User: The target is a BON domain-containing protein from Rhodococcus: MEFESRLPQYVVAHIRRVFAEDPRTSELGVRVSIRGETVHLSGEVSTQHRKHELESIVAEIYPDVQVHNDIHVVSSAEPQPECEDLT

The starting nanobody, numbered sequentially, is: DVQLVESGGGLVHPGGSLRLSCAASGRTNSILAMGWFRQAPGKDREFVAAILRDGAGAYYADSVQGRFTISRDNDKNSVYLQMNSLKPEDTAVYYCAALSTIRNTPTPENYKYWGRGTQVTVSS

A model of the two together, with the target as the first chain:
């Protein structure tokens, strides 16, 4: 149904615009997507505080929408860890 | 906290027209879509029509397709239902409803906010 297919696109576009316009959240590399009924945040930020700020902004816009925050916090001093296990 | 207020209901003869209005107030930024449901006596509340917040898409129940038109004003806080070629089976209380989640199946359970309803009666 055409109405139902547009709703995720609208929500993603709105969140991306808010992220771009807010000085707290104009981070490169944060992605916003919808899977089912949930907003998914992914990408990388430099602090845990920034990760939580992005989730909070979505919750302020859409308090009734579930958010899955899969953003990785990556410090400037931390190289990618050596992998000890296969999967 | 969103409030929805309907107006425009009334009594008309078969084949007549009515225009319903719904004004939204409060935390309207969280609204993703607005629409109309109706409930006839002794029946379940059923979907009539809905429109996306930006006005780009509209959806109708099969029973009203081609006869009813949903639209929004430029402020996107009000929606309208133009009902043409009305039939006795359109007699019902019409409720404005607002969707605040990405659950977009057109059932009453997915709509969080509701108006008090406006009566539409189509009778000879």
């Amino acid at each position: 149904m055409e109405f139902e297919s547009r709703l995720p696109q609208y929500v993603v576009a709105h969140i991306r615009r808010v992220f771009a316009e807010d000085p707290r959240t104009s981070e490169l590399g944060v992605r916003v997507s919808i899977r089912g009924e949930t907003v998914h945040l992914s990408g990388e930020v430099s602090t845990q505080h920034r990760k939580h700020e992005l989730e909070s902004i979505v919750a302020e816009i859409y308090p009734d929408v579930q958010v899955h925050n899969d953003i990785h916090v990556v410090s400037s001093a931390e190289p990618q860890p050596e992998c000890e296990d296969l999967t | 906290d969103v409030q929805l207020v309907e107006s425009g209901g009334g009594l008309v003869h078969p084949g007549g027209s009515l225009r319903l209005s719904c004004a939204a107030s409060g935390r309207t930024n969280s609204i993703l879509a607005m629409g109309w449901f109706r409930q006839a006596p002794g029946k379940d509340r059923e979907f009539v029509a809905a429109i996306l917040r930006d006005g780009a898409g509209a959806y109708y129940a099969d029973s009203v397709q081609g006869r009813f038109t949903i639209s929004r004003d430029n402020d996107k806080n009000s929606v309208y239902l133009q009902m043409n070629s009305l039939k006795p089976e359109d007699t019902a209380v019409y409720y404005c409803a607002a969707l605040s989640t990405i659950r977009n199946t057109p059932t009453p359970e997915n709509y969080k906010y509701w108006g008090r309803g406006t009566q539409v009666t189509v009778s000879s």

Model: All structures and binding outcomes here are computed predictions, not measurements.

User: My colleague thinks L52V with L99H weakens binding. Is that true?

Model: Yes, binding is predicted to weaken, so the start remains the running best. CDR2's Leu52 rests against target Phe3, Arg6 and Leu7, while CDR3's Leu99 grazes Leu7. The variant has no reliable pose, leaving the cause unclear.

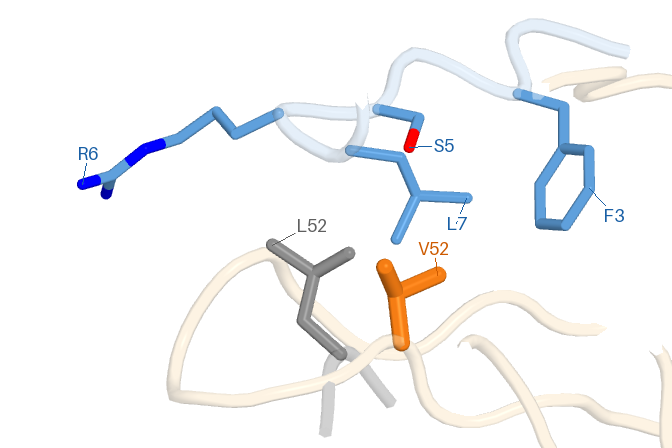
L52V beside target Phe3, Arg6 and Leu7, with old side chains gray, new ones orange and target residues blue. Throughout, dashed lines are the polar contacts of just the one model drawn; the text follows the consensus of the predictions, so the two can differ.

User: Comment on whether L32I with N104T favours binding.

Model: The pair strongly favours predicted binding and becomes the running best. CDR1's Ile32 keeps leucine's contacts with target Leu7, Tyr10, Val11 and Tyr62. CDR3's Thr104 gives up a hydrogen bond to target Glu4's backbone, but still touches Glu4 and adds Leu7. Better hydrophobic packing may explain the gain, though neither edit is isolated.

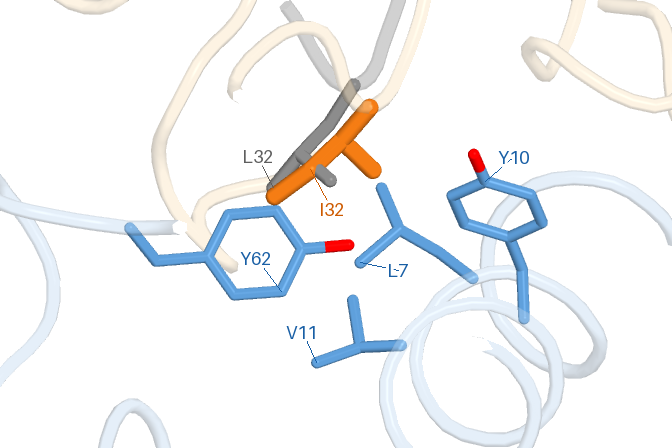
L32I among target Leu7, Tyr10, Val11 and Tyr62.

User: Would you expect I102N with Y113R to help engagement?

Model: No, it should hinder engagement greatly, and no dependable pose emerges. CDR3's Ile102 contacts target Leu7, Ile34, Glu37, Thr38 and Val65, a partly hydrophobic site that may suit polar asparagine poorly. Binder Tyr113 only brushes target Asp64.

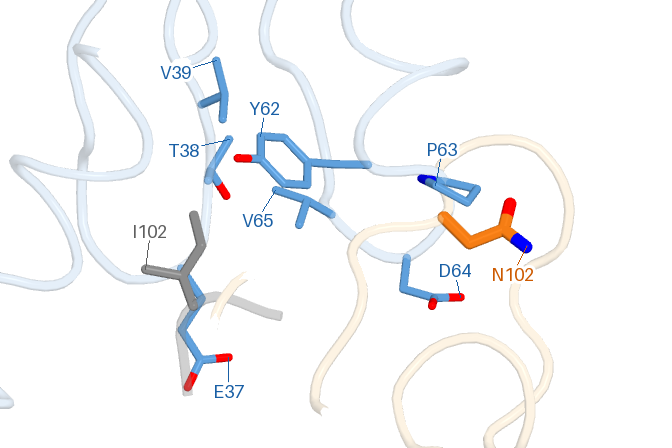
I102N overlaid on the earlier pose, near target Glu37, Thr38 and Val65.

User: Does L52Y with R53V bind more poorly, as my colleague suspects?

Model: Yes, far more poorly in the prediction, without a credible pose. Tyrosine may crowd Leu52's site by target Phe3, Arg6 and Leu7, while valine may be too short to replace Arg53 against target Tyr10.

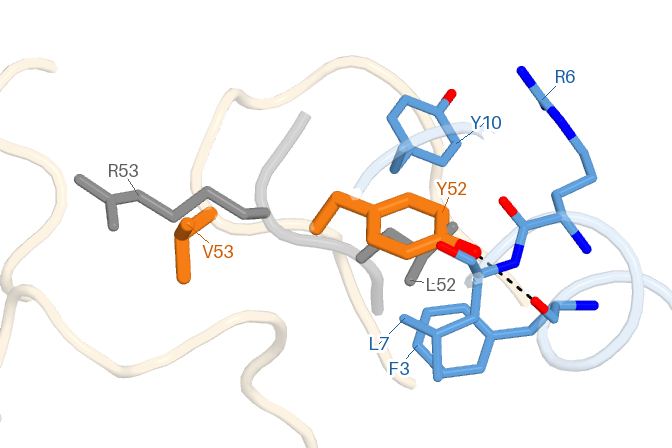
L52Y and R53V near target Phe3, Arg6, Leu7 and Tyr10.

User: Does I31D with R103N favour or disfavour binding?

Model: It heavily disfavours predicted binding, leaving the pose uncertain. CDR3's Arg103 forms a salt bridge with target Glu37 that neutral asparagine cannot make. Aspartate also puts charge where CDR1's Ile31 skims target Tyr10. Either could matter.

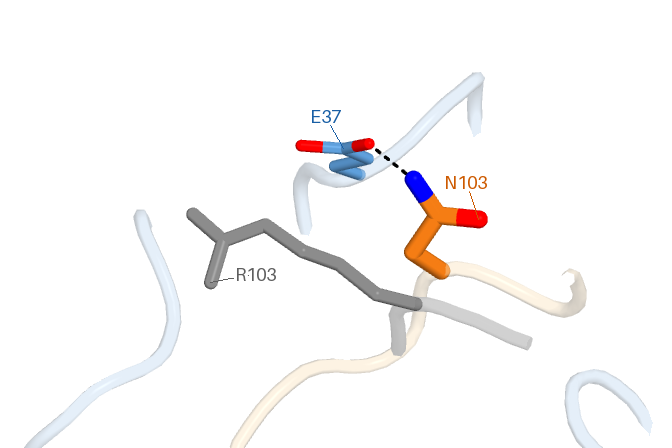
R103N near target Glu37.

User: Should Y59L with S100T help the binder engage?

Model: Yes, it should help, and it becomes the running best. CDR2's Leu59 loses tyrosine's contact with target Met1 but stays against Phe3. CDR3's Thr100 preserves serine's hydrogen bond to target Asp64. Leucine may fit the phenyl ring better, but these contacts don't establish which edit helps.

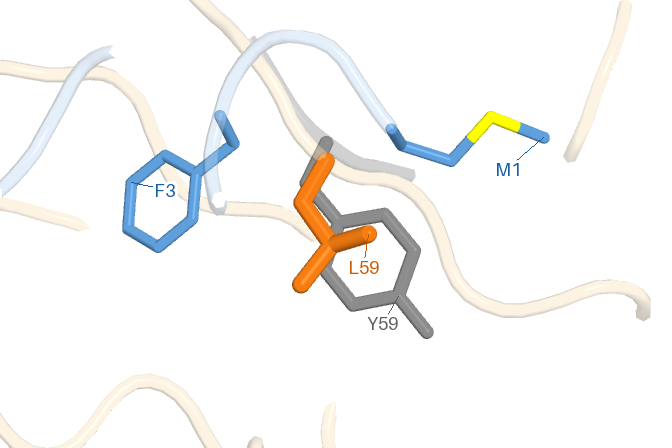
Y59L beside target Met1 and Phe3.

User: My colleague expects D54L with L59Y to weaken binding. Do you agree?

Model: Yes, the predicted loss is large. Binder residue 54 shifts from target Tyr10 to His14, and neighbouring Arg53 also leaves Tyr10, although Leu52 and Ala56 gain contact there. The restored Tyr59 still meets target Phe3. The CDR2 rearrangement may be costly.

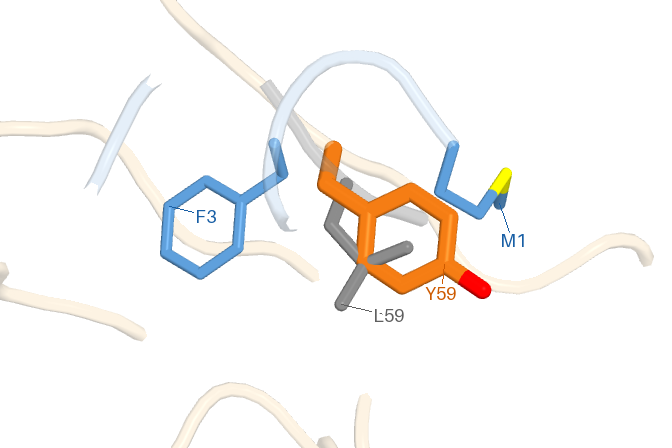
L59Y beside target Met1 and Phe3.

User: Comment on D54L paired with R103K.

Model: It disfavours binding in the model. Leu54 hardly reaches target Tyr10, and Arg53 again loses that ring, suggesting Asp54 helps position the loop. Lys103 touches target Glu37 without arginine's salt bridge, so positive charge alone may not suffice.

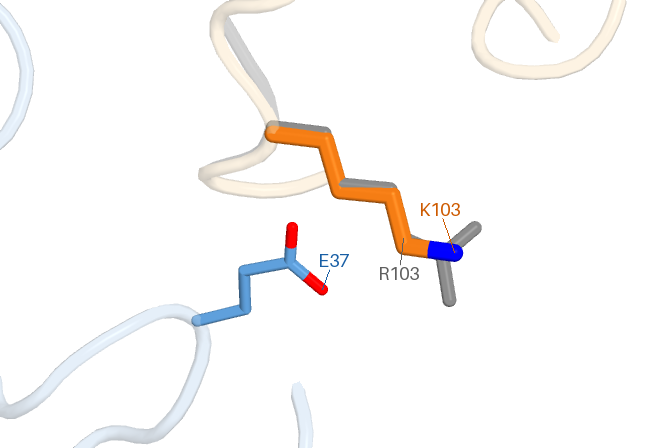
R103K beside target Glu37.

User: Would you expect T101A with T105V to help?

Model: No, predicted engagement seems unaffected, so the running best stands. In CDR3, Ala101 contacts target Asp64 as threonine does, suggesting the hydroxyl is dispensable. Val105 gains a contact with target Phe3, but binder Ala33 loses its own.

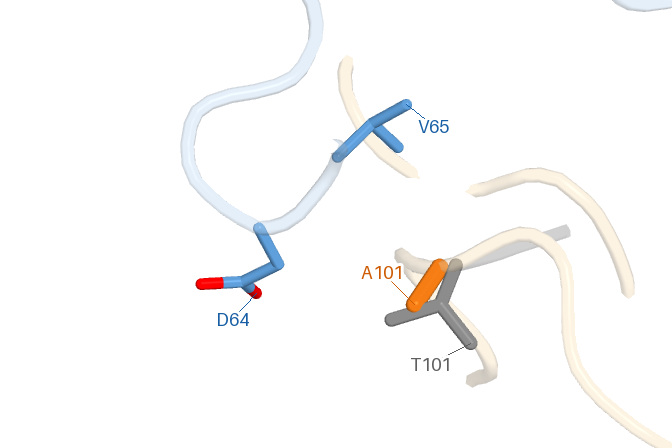
T101A near target Asp64 and Val65.

User: Is my colleague right that I51W with A58V binds more poorly?

Model: No, modelled binding is comparable, and neither edit is kept. Both CDR2 positions only graze target Phe3 before and after, so the extra bulk apparently adds little interface.

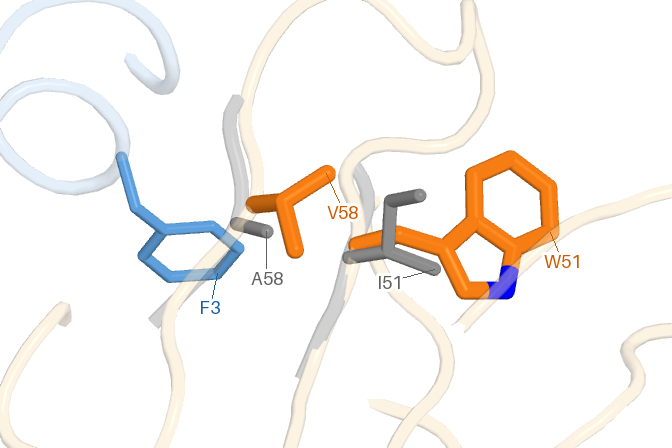
I51W and A58V near target Phe3.

User: How does L59I with Y111G affect binding?

Model: It sharply disfavours predicted binding, with no trustworthy pose. Isoleucine branches nearer the backbone than Leu59 and may fit target Phe3 differently. Tyr111 scarcely touches Phe3, but flexible glycine there could unsettle CDR3.

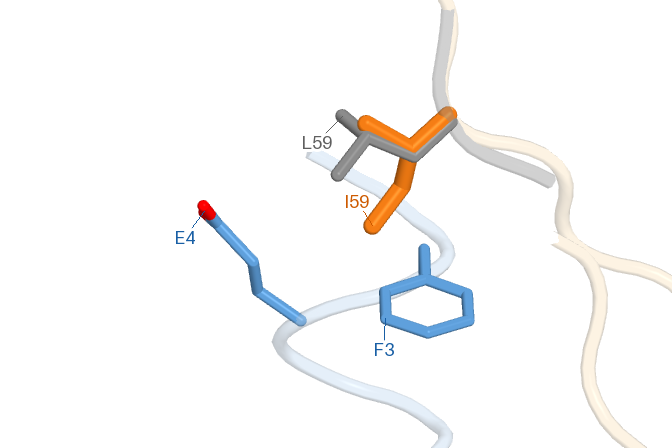
L59I overlaid on the earlier pose, near target Phe3 and Glu4.

User: Would I51V with R53K help engagement?

Model: No, it should be about unchanged, and the running best stays. Val51 remains marginal to target Phe3. Lys53 lies against target Tyr10 as arginine does, so either long, positive side chain seems to suit that ring.

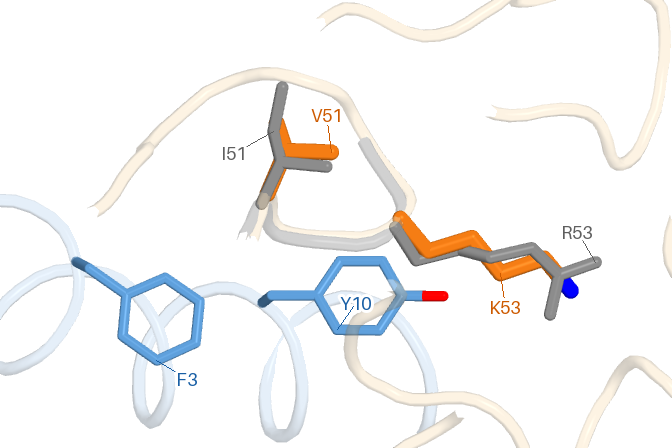
I51V and R53K near target Phe3 and Tyr10.

User: My colleague suspects L52F with A58G weakens binding. Does it?

Model: Yes, greatly, according to the prediction. Phe52 keeps leucine's contacts and adds target Tyr10, but binder Arg53 loses Tyr10 and Ala56 loses its backbone hydrogen bond to target Arg6. The ring may displace its neighbours, or Gly58, which lacks steady target contact, may loosen CDR2.

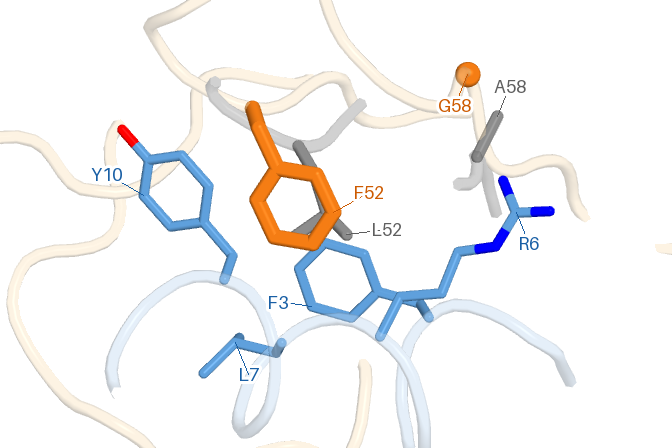
L52F and A58G near target Phe3, Arg6, Leu7 and Tyr10.

User: Comment on whether N29L with A50Y favours binding.

Model: It disfavours computed binding. CDR1's residue 29 stays at the fringe of target His14, Ile61 and Tyr62. CDR2's Tyr50 touches target Phe3 as alanine does, but binder Ala33 loses that contact, perhaps through crowding.

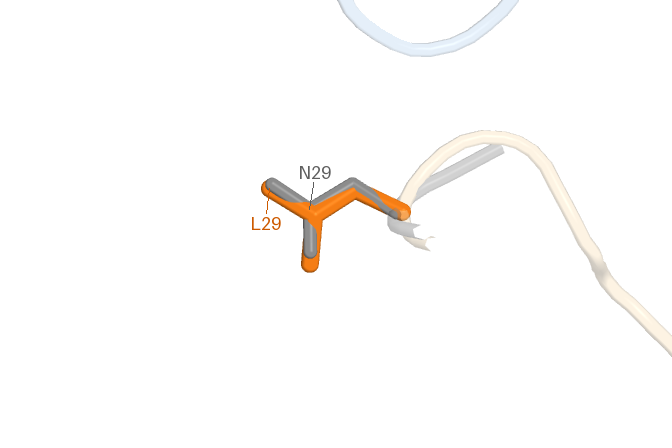
N29L, with no target residue close enough to draw.

User: Would you expect L52R with R53H to help?

Model: No, it should hinder engagement severely. Arg52 hydrogen-bonds to the backbone of target Phe3 and Ser5, but His53 barely reaches target Tyr10. Binder Ile32 loses target Val11, Thr104 loses Leu7, and Ala56 loses its bond to Arg6. The new polar contacts apparently cannot compensate.

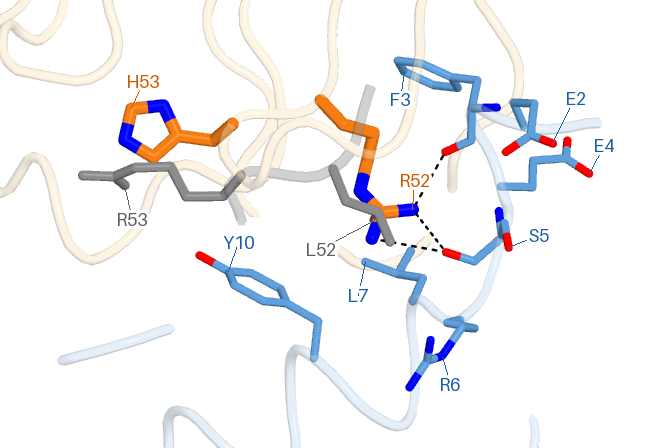
L52R and R53H near target Phe3, Ser5, Arg6, Leu7 and Tyr10.

User: Does I32Q with L59E bind more poorly, as my colleague thinks?

Model: Yes, predicted binding is far poorer, and the pose is unresolved. Both edits put polar groups against hydrophobic surfaces: glutamine by target Leu7, Tyr10, Val11 and Tyr62, and glutamate by Phe3. Shedding water there is probably costly.

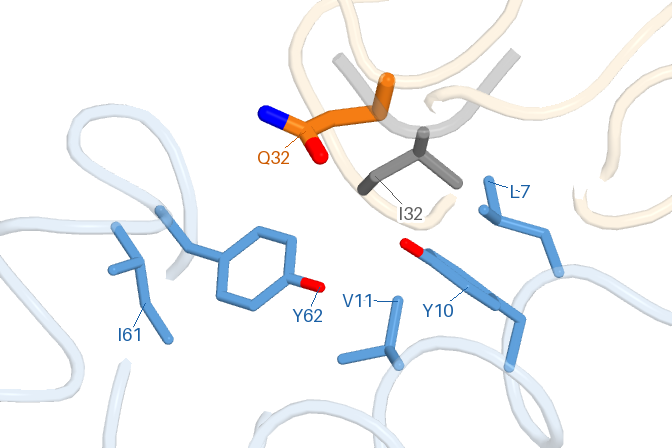
I32Q near target Leu7, Tyr10, Val11 and Tyr62.

User: Does L52A with T101V favour or disfavour binding?

Model: It is predicted to do neither, so the running best holds. Ala52 keeps target Arg6 but loses Phe3 and Leu7, while Val101 stays against target Asp64. A new salt bridge from binder Asp54 to Arg6 may compensate. Smaller size alone therefore seems unlikely to explain the L52V pair's loss.

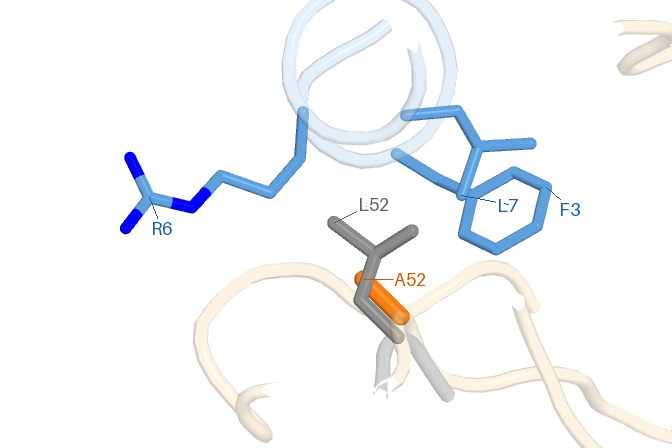
L52A near target Phe3, Arg6 and Leu7.

User: Should L52I with I102P help the binder engage?

Model: No, engagement seems unaffected in the model, and neither edit is kept. Ile52 retains leucine's contacts and adds target Tyr10. Pro102 keeps target Ile34 and Glu37, trading Leu7, Val11 and Thr38 for Val65, while binder Leu99 picks up Leu7. A compact nonpolar residue appears tolerable at 102.

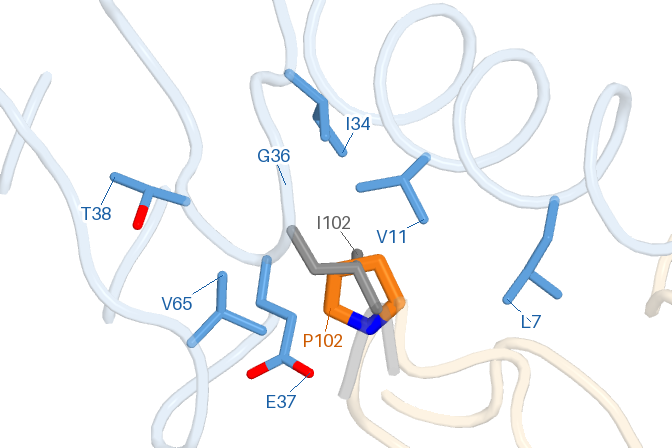
I102P near target Leu7, Ile34, Glu37 and Val65.

User: Which design is best overall, and what does this target want?

Model: The best carries L32I, Y59L, S100T and N104T, and is predicted to bind far better than the start: DVQLVESGGGLVHPGGSLRLSCAASGRTNSIIAMGWFRQAPGKDREFVAAILRDGAGALYADSVQGRFTISRDNDKNSVYLQMNSLKPEDTAVYYCAALTTIRTTPTPENYKYWGRGTQVTVSS

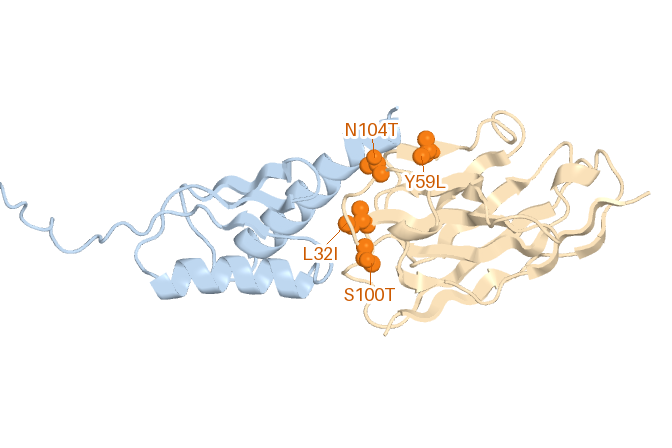
The final complex, with the target pale blue, the binder pale orange and changed side chains as orange spheres.

The predictions favour nonpolar packing on the target's helical face: binder Ile32 against Leu7, Tyr10, Val11 and Tyr62, Leu59 and small Ala50 against Phe3, and Thr104 against Glu4 and Leu7. Binder position 52 accepts leucine, isoleucine or alanine, and 102, beside target Ile34, accepts isoleucine or proline.

Around that packing, they favour binder arginine or lysine at 53 and Asp54 against target Tyr10, with Ala56's backbone bonded to Arg6. The target's acidic residues pair with CDR3: Glu37 with Arg103, and Asp64 with Lys112 and the hydroxyl of Thr100.

They argue against aromatics or arginine at binder position 52, strongly polar side chains at 32, 59 or 102, leucine at 54, and replacing Arg103. Since every trial pairs its edits, these preferences for individual positions remain inferences.